# Side-chain requirements of a nanobody against a DUF370 protein

An aspartate set between two arginines on one face of a helix is the most distinctive residue of this site on the target, a DUF370 domain-containing protein from a Chloroflexota bacterium. Beside it, leucines and isoleucines extend from the helix onto neighbouring strands.

Target sequence: MVVAQSHNGASELVHVGFGHFLAVDKILALANMSKGTAPIQRLVRDAKKRGNIVDMTTGRKTKTAVITQSGHIVLLAITPEAVAGRVSGRTARESLAEGE

Starting nanobody: QVQLVESGGGLVQPGGSLRLSCVASGFTSDDYMMNWFRQAPGKEREFVAGVIRALDITYYADSVKGRFTVSRDDAKNTVYLQMNSLKPEDTGVYYCKRFDFSTGSSLWGQGTQVTVSS

The predicted pose of the binder on its target:
Amino acid sequence: MVVAQSHNGASELVHVGFGHFLAVDKILALANMSKGTAPIQRLVRDAKKRGNIVDMTTGRKTKTAVITQSGHIVLLAITPEAVAGRVSGRTARESLAEGE
Amino acid sequence: QVQLVESGGGLVQPGGSLRLSCVASGFTSDDYMMNWFRQAPGKEREFVAGVIRALDITYYADSVKGRFTVSRDDAKNTVYLQMNSLKPEDTGVYYCKRFDFSTGSSLWGQGTQVTVSS
């Protein structure tokens, strides 16, 4: 299970595959769908019933469920590690480089 | 009758600590995410930290990571926000917001004031 960080600040976009972008400040958690357990499968099913799924997989295998502040769940075809690396790694590295 | 009640706010010096509580009552489902938000005067409400019960995961805004910790006591239907190494910029009214995954409903608490001042 992946514990992800949420960003507060400027509405920065992160590329989440196949030309789709997601606002960094709306991400609360990233869940691994490749090892989908009963809890995440239930959350996704319930969100689908309410019409609160945003499918950004472009028809490919779902690898990540993004849980947002509104309770919408965004489905991605890239891994949680890939998303987290794009958000956390770049931000942390850039801060250190510019911390002069 | 559903309720969220925050408590634990107060006045504290920089570097100090506070623990906020968000007590839920009257809910028929425990399939929730519980998020803490804060609002300083003249600013928009901003996300601070939260938990998704079903996944047993916690998450934090960059500005509080490493200083704040979210925890739960399921027997008391309570979510806590432990705030350490407080800074003046942490000043604001702290709200908890509960989202119920089974119904899609949300509810805000009334807020508790946190003031960090020397």

All structures and outcomes here are computed rather than measured, with each effect resting on a model's assessment of the predicted interface. Numbering is sequential along each chain and follows no antibody scheme. Each step edits the best nanobody so far, called the parent, and is compared with it.

## 1. Phe101Met

Phe101Met, in CDR3, sharply decreases predicted affinity. The parent's phenylalanine rests against target Leu43 and Ile67 and makes a backbone hydrogen bond to Arg50, whereas the variant cannot be placed reliably. A flexible chain is probably a poor substitute for a flat ring here, and the edit is dropped.

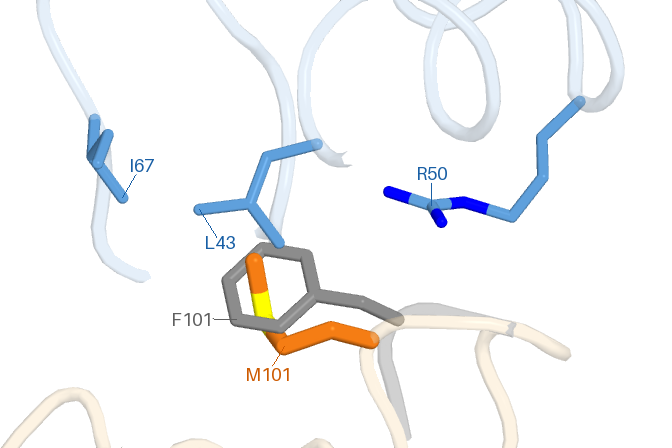
Phe101Met beside target Leu43, Arg50 and Ile67, with the old side chain gray, the new one orange and target residues blue. In every panel, a dashed line is a polar contact in that particular model; the discussion ignores those that don't recur across predictions.

## 2. Met33Ile

With Met33Ile in CDR1, predicted affinity decreases greatly, so methionine stays. It lies against target Leu28 and Gln69, while isoleucine yields no dependable binding geometry. Both are hydrophobic, which suggests that length or an unbranched shape also matters.

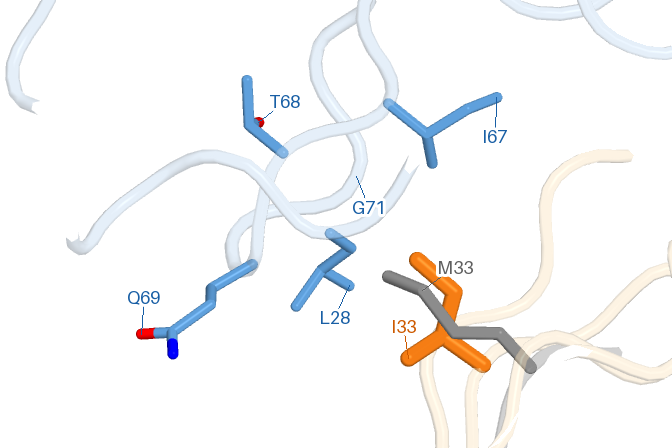
Met33Ile with target Leu28, Gln69 and nearby residues.

## 3. Ile52Val

The CDR2 edit Ile52Val leaves predicted affinity about the same and is not kept. Valine preserves the contact with target Ile67, although binder Met33 loses target Leu28 and binder Ile57 loses target Met1. The extra carbon of isoleucine seems dispensable.

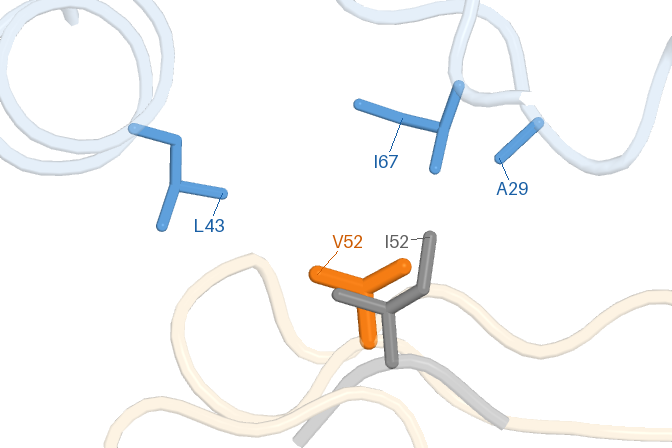
Ile52Val with target Ala29, Leu43 and Ile67.

## 4. Ile57Arg

Predicted affinity decreases with Ile57Arg in CDR2, and the parent stands. Isoleucine touches Met1 and Val3 at the target's N-terminus, but the arginine variant has no convincing placement. A charge may be unwelcome among these nonpolar neighbours.

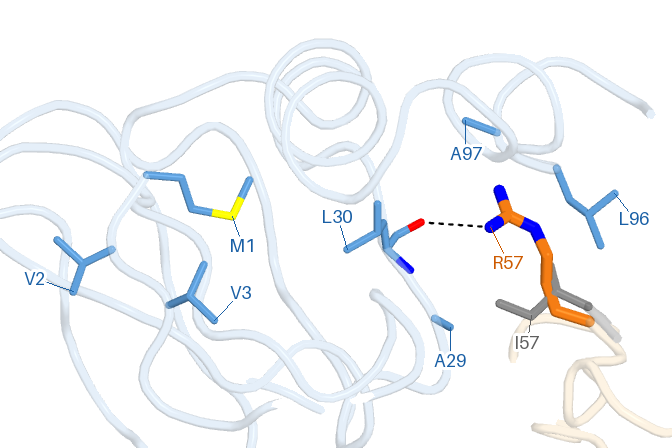
Ile57Arg with target residues including Met1, Val3 and Ala29.

## 5. Gly104Trp

Gly104Trp, in CDR3, has little effect on predicted affinity and is set aside. Glycine only grazes target Arg50, while tryptophan lies against Arg50, Asn52 and His72. However, the nanobody shifts, separating its Ile57 from target Met1 and breaking the backbone hydrogen bond from its Phe101 to Arg50. Gains and losses may cancel.

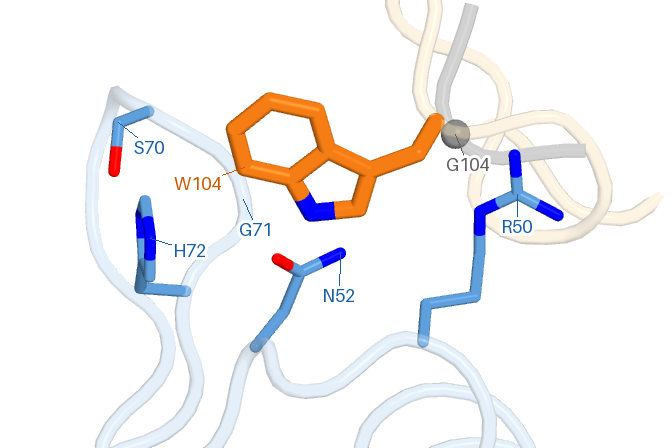
Gly104Trp with target residues including Arg50, Asn52 and His72.

## 6. Phe99Asp

A large decrease in predicted affinity follows Phe99Asp in CDR3, and the edit is discarded. The ring covers target Gly71, and without it the model finds no trustworthy arrangement. Glycine leaves the backbone accessible to a flat ring, whereas a carboxylate would probably be costly to bury there.

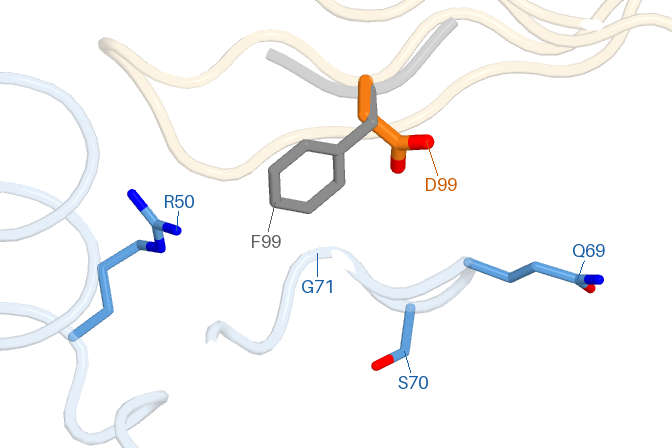
Phe99Asp laid onto the parent's pose, with target Arg50, Gln69, Ser70 and Gly71.

## 7. Asp31Ser

Predicted affinity is essentially unchanged by Asp31Ser in CDR1, so the parent remains. The binder's aspartate forms a salt bridge with target Arg42 but sits near the like-charged Asp46. Serine merely brushes target Leu43 and Asp46, plausibly removing an attraction and a repulsion together. Binder Ile57 also loses target Met1, and binder Phe101 its bond to Arg50.

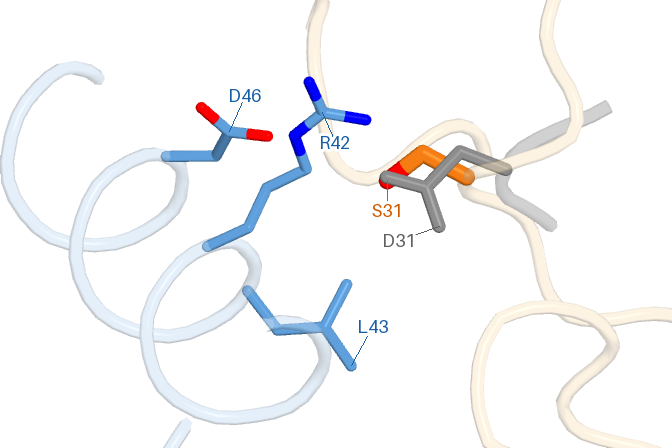
Asp31Ser with target Arg42, Leu43 and Asp46.

## 8. Asp31Arg

Asp31Arg increases predicted affinity, and this variant becomes the parent. The charge relationships reverse: arginine forms a salt bridge with target Asp46 and lies near the like-charged Arg42. Its long chain also packs against Arg42, Leu43 and Asp46, which may explain its advantage over aspartate and serine. Binder Thr103 gains a backbone hydrogen bond to target Arg50 as Phe101 loses its own, and binder Ile57 loses its packing with target Met1.

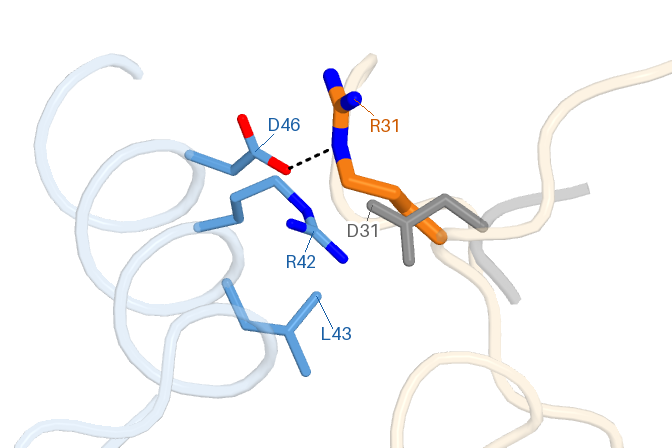
Asp31Arg with target Arg42, Leu43 and Asp46.

## 9. Leu55Tyr and Thr103Val

Together, Leu55Tyr in CDR2 and Thr103Val in CDR3 strongly decrease predicted affinity, and neither is kept. In the parent, leucine nestles against target Pro39, Ile40 and Leu43, and threonine has its backbone bond to Arg50. The variant's placement is uncertain. Tyrosine may be too bulky for this part of the helix, but either edit could be responsible.

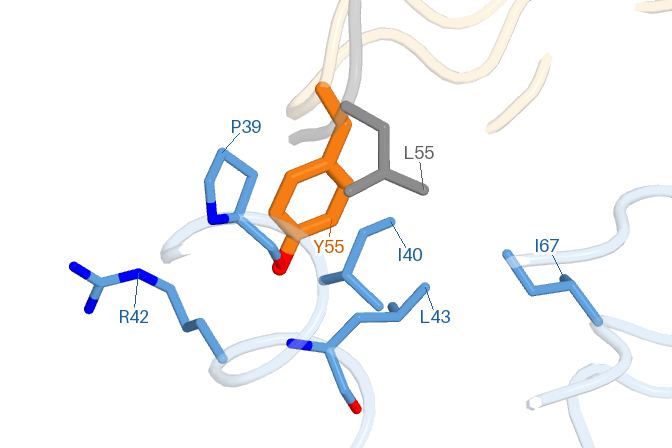
Leu55Tyr with target residues including Pro39, Ile40 and Leu43.

## 10. Tyr59Leu and Ser102Asn

Pairing Tyr59Leu in CDR2 with Ser102Asn in CDR3 decreases predicted affinity, so both are dropped. Position 59 still touches target Leu28, and position 102 keeps a backbone hydrogen bond to Arg50. The nanobody moves, however: its Phe37 and Lys97 engage target Gln69, and its Leu55 reaches Ile67, while its Arg31 loses Leu43 and its Thr103 loses Arg50. These mixed changes do not clearly explain the decrease.

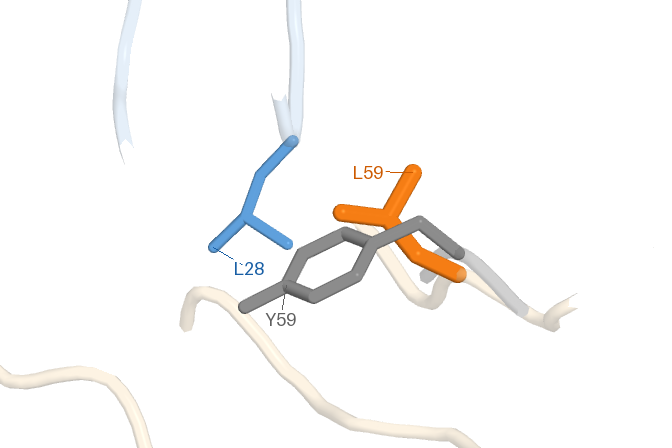
Tyr59Leu with target Leu28.

## 11. Phe101Tyr

Under Phe101Tyr, predicted affinity decreases and the parent is retained. Tyrosine keeps target Leu43, adds Gly71 and Ile73, and hydrogen bonds to the Gly71 backbone, but gives up Ile67. Binder Met33 trades target Gln69 for Gly71, and binder Thr103 loses its bond to Arg50. Accommodating the hydroxyl may cost more in packing than the new bond returns.

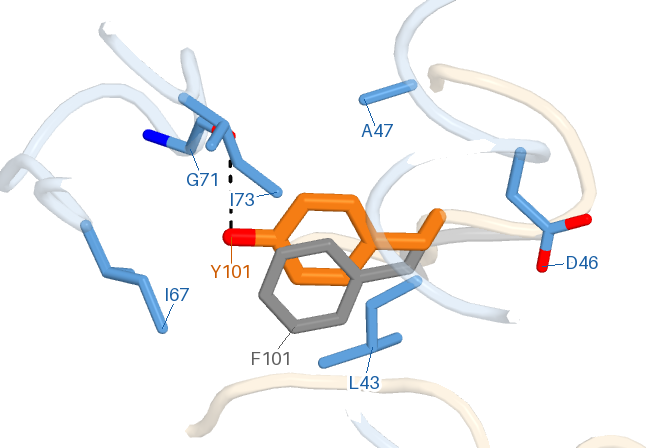
Phe101Tyr with target residues including Leu43, Ile67, Gly71 and Ile73.

## 12. Tyr59Gly and Phe101Trp

Predicted affinity increases when Tyr59Gly is combined with Phe101Trp, and both pass into the parent. Glycine gives up the contact with target Leu28, and binder Thr103 loses its bond to Arg50. Tryptophan holds both target Leu43 and Ile67, extends to Ala47, Gly71 and Ile73, and hydrogen bonds to the Gly71 backbone. The indole thus makes the bond seen with tyrosine without surrendering Ile67. This is a plausible source of the gain, although neither edit is tested alone.

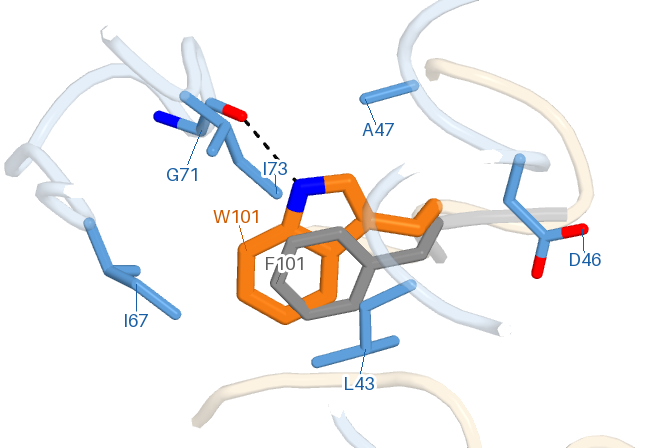
Phe101Trp with target Leu43, Asp46, Ala47, Ile67, Gly71 and Ile73.

## 13. Arg31Lys and Gly59Arg

Arg31Lys with Gly59Arg decreases predicted affinity, and the pair is not adopted. Lysine preserves the salt bridge to target Asp46 but loses both the packing against Arg42 and the close approach to its charge. Binder Arg59, unlike glycine, touches target Leu28 and hydrogen bonds to its backbone. Positive charge alone may be insufficient at position 31, though the two effects cannot be separated.

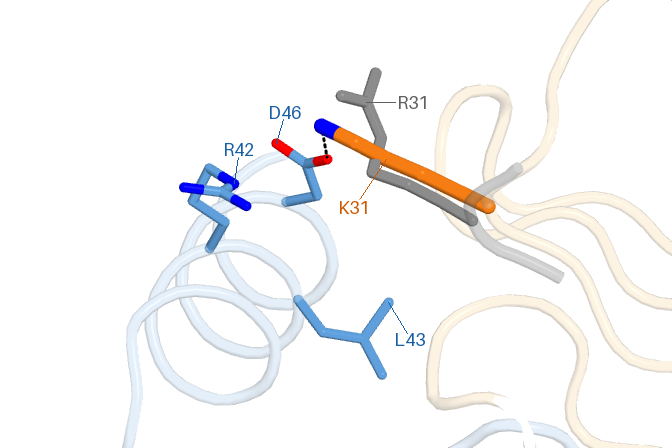
Arg31Lys with target Arg42, Leu43 and Asp46.

## 14. Ser102Pro

Ser102Pro brings an increase in predicted affinity and is carried forward. Proline retains serine's backbone hydrogen bond to target Arg50, and both it and binder Trp101 now press against target Asp46. Its ring may also steady CDR3 in a shape that suits the helix.

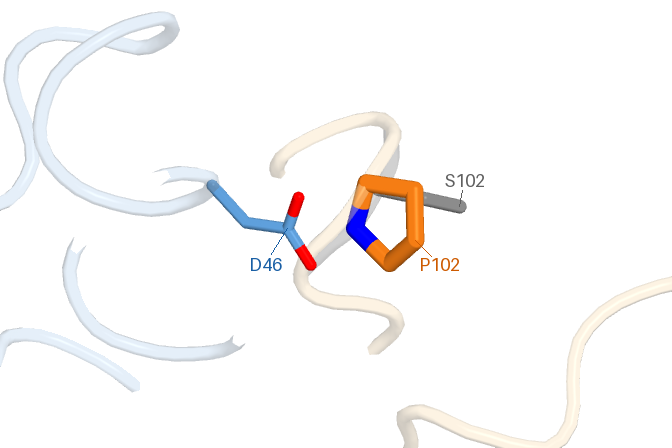
Ser102Pro with target Asp46.

## 15. Ile57Trp

Predicted affinity holds roughly level with Ile57Trp, which is not retained. By now isoleucine only skims target Met1 and Ala29. Tryptophan settles against Leu28 and Ala29 as the nanobody shifts, so this position appears to accept nonpolar bulk without rewarding it.

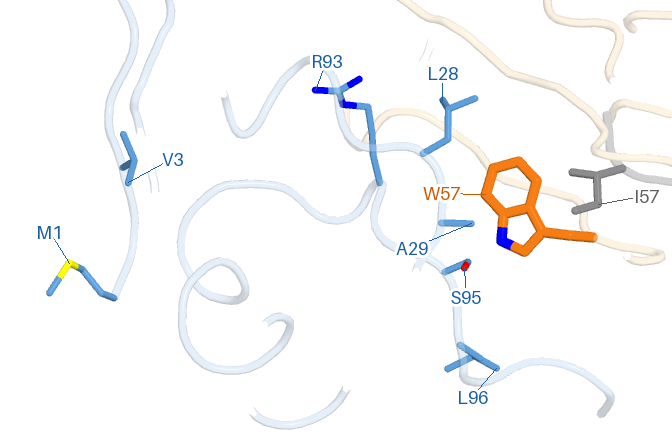
Ile57Trp with target residues including Met1, Leu28 and Ala29.

## 16. Asn35Tyr

The CDR1 edit Asn35Tyr decreases predicted affinity steeply and is dropped. Asparagine scarcely reaches target Leu28. Tyrosine hydrogen bonds to the backbone of target Gln69, but binder Met33 loses its contact with that residue. The larger ring may crowd the interface around the methionine.

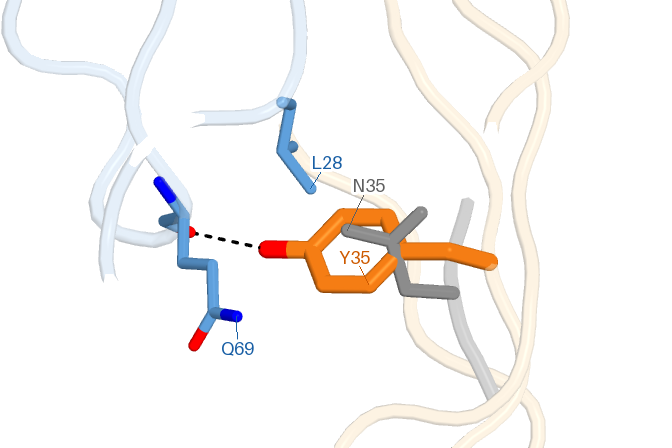
Asn35Tyr with target Leu28 and Gln69.

## 17. Met33Ser

Met33Ser produces a large decrease in predicted affinity, leaving the parent in place. Methionine spans target Leu28 and Gln69, whereas the serine variant cannot be positioned with confidence. Serine and isoleucine differ in polarity but both reach less far than methionine, which points to length as a requirement.

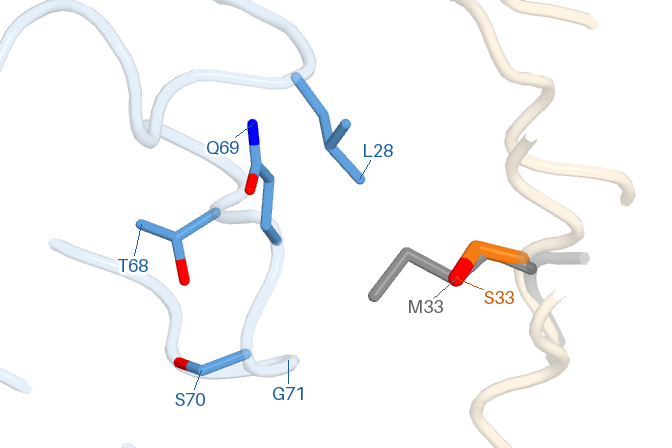
Met33Ser with target Leu28, Gln69 and nearby residues.

## 18. Lys97Arg

Lys97Arg, in CDR3, makes no appreciable difference to predicted affinity and is not kept. Lysine has only marginal contact with target Gln69. Arginine hydrogen bonds to its backbone, but binder Met33 loses its packing there, perhaps an even exchange.

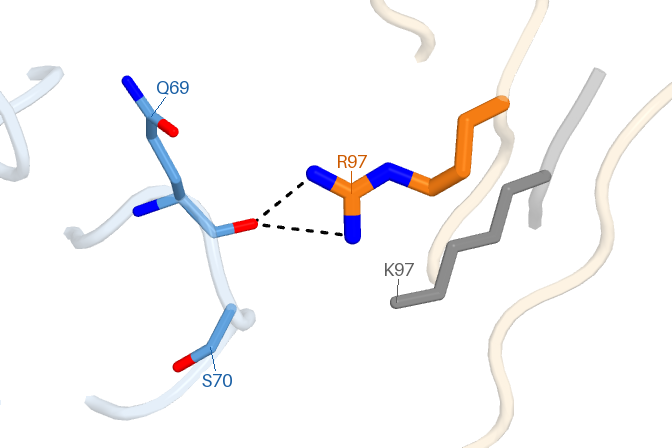
Lys97Arg with target Gln69 and Ser70.

## The resulting design and what the target favors

The best design is the parent established in step 14, carrying Asp31Arg, Tyr59Gly, Phe101Trp and Ser102Pro. Its predicted affinity is far above that of the starting nanobody, although its interface is modelled with only moderate confidence.

Final sequence: QVQLVESGGGLVQPGGSLRLSCVASGFTSDRYMMNWFRQAPGKEREFVAGVIRALDITGYADSVKGRFTVSRDDAKNTVYLQMNSLKPEDTGVYYCKRFDWPTGSSLWGQGTQVTVSS

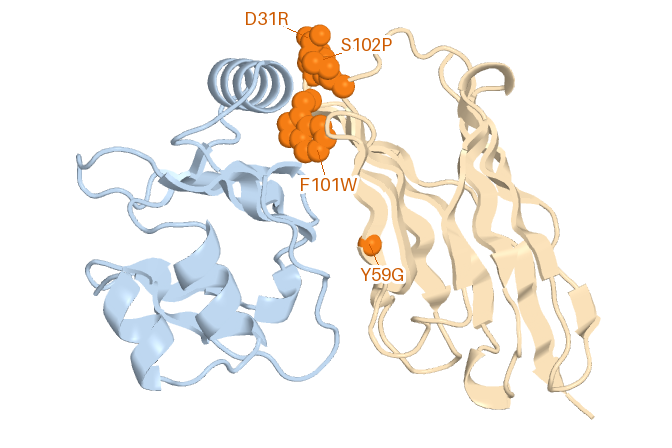
The final complex, with the target pale blue, the binder pale orange and side chains that differ from the start as orange spheres.

The predictions favor a binder that covers the hydrophobic surface around target Leu43 and Ile67 while engaging Asp46. At binder position 101 they favor an aromatic ring that reaches both Leu43 and Ile67, with tryptophan, accompanied by Gly59, faring best. Arginine at 31 supplies a salt bridge and packing along the helix, and proline at 102 adds contact with the same aspartate. The rest of the interface appears to rely on a long, unbranched methionine at 33 and a ring at 99 over target Gly71, with binder Leu55 against the helix and an aliphatic side chain at 52 on target Ile67.

The predictions disfavor methionine or tyrosine at binder position 101, shorter residues at 33, aspartate at 99, arginine at 57 and tyrosine at 35. Tyrosine at 55 and lysine at 31 are suspect only as members of pairs. Larger side chains at 57, 97 and 104 can add contacts without increasing predicted affinity, so a new contact is best judged alongside whatever it displaces.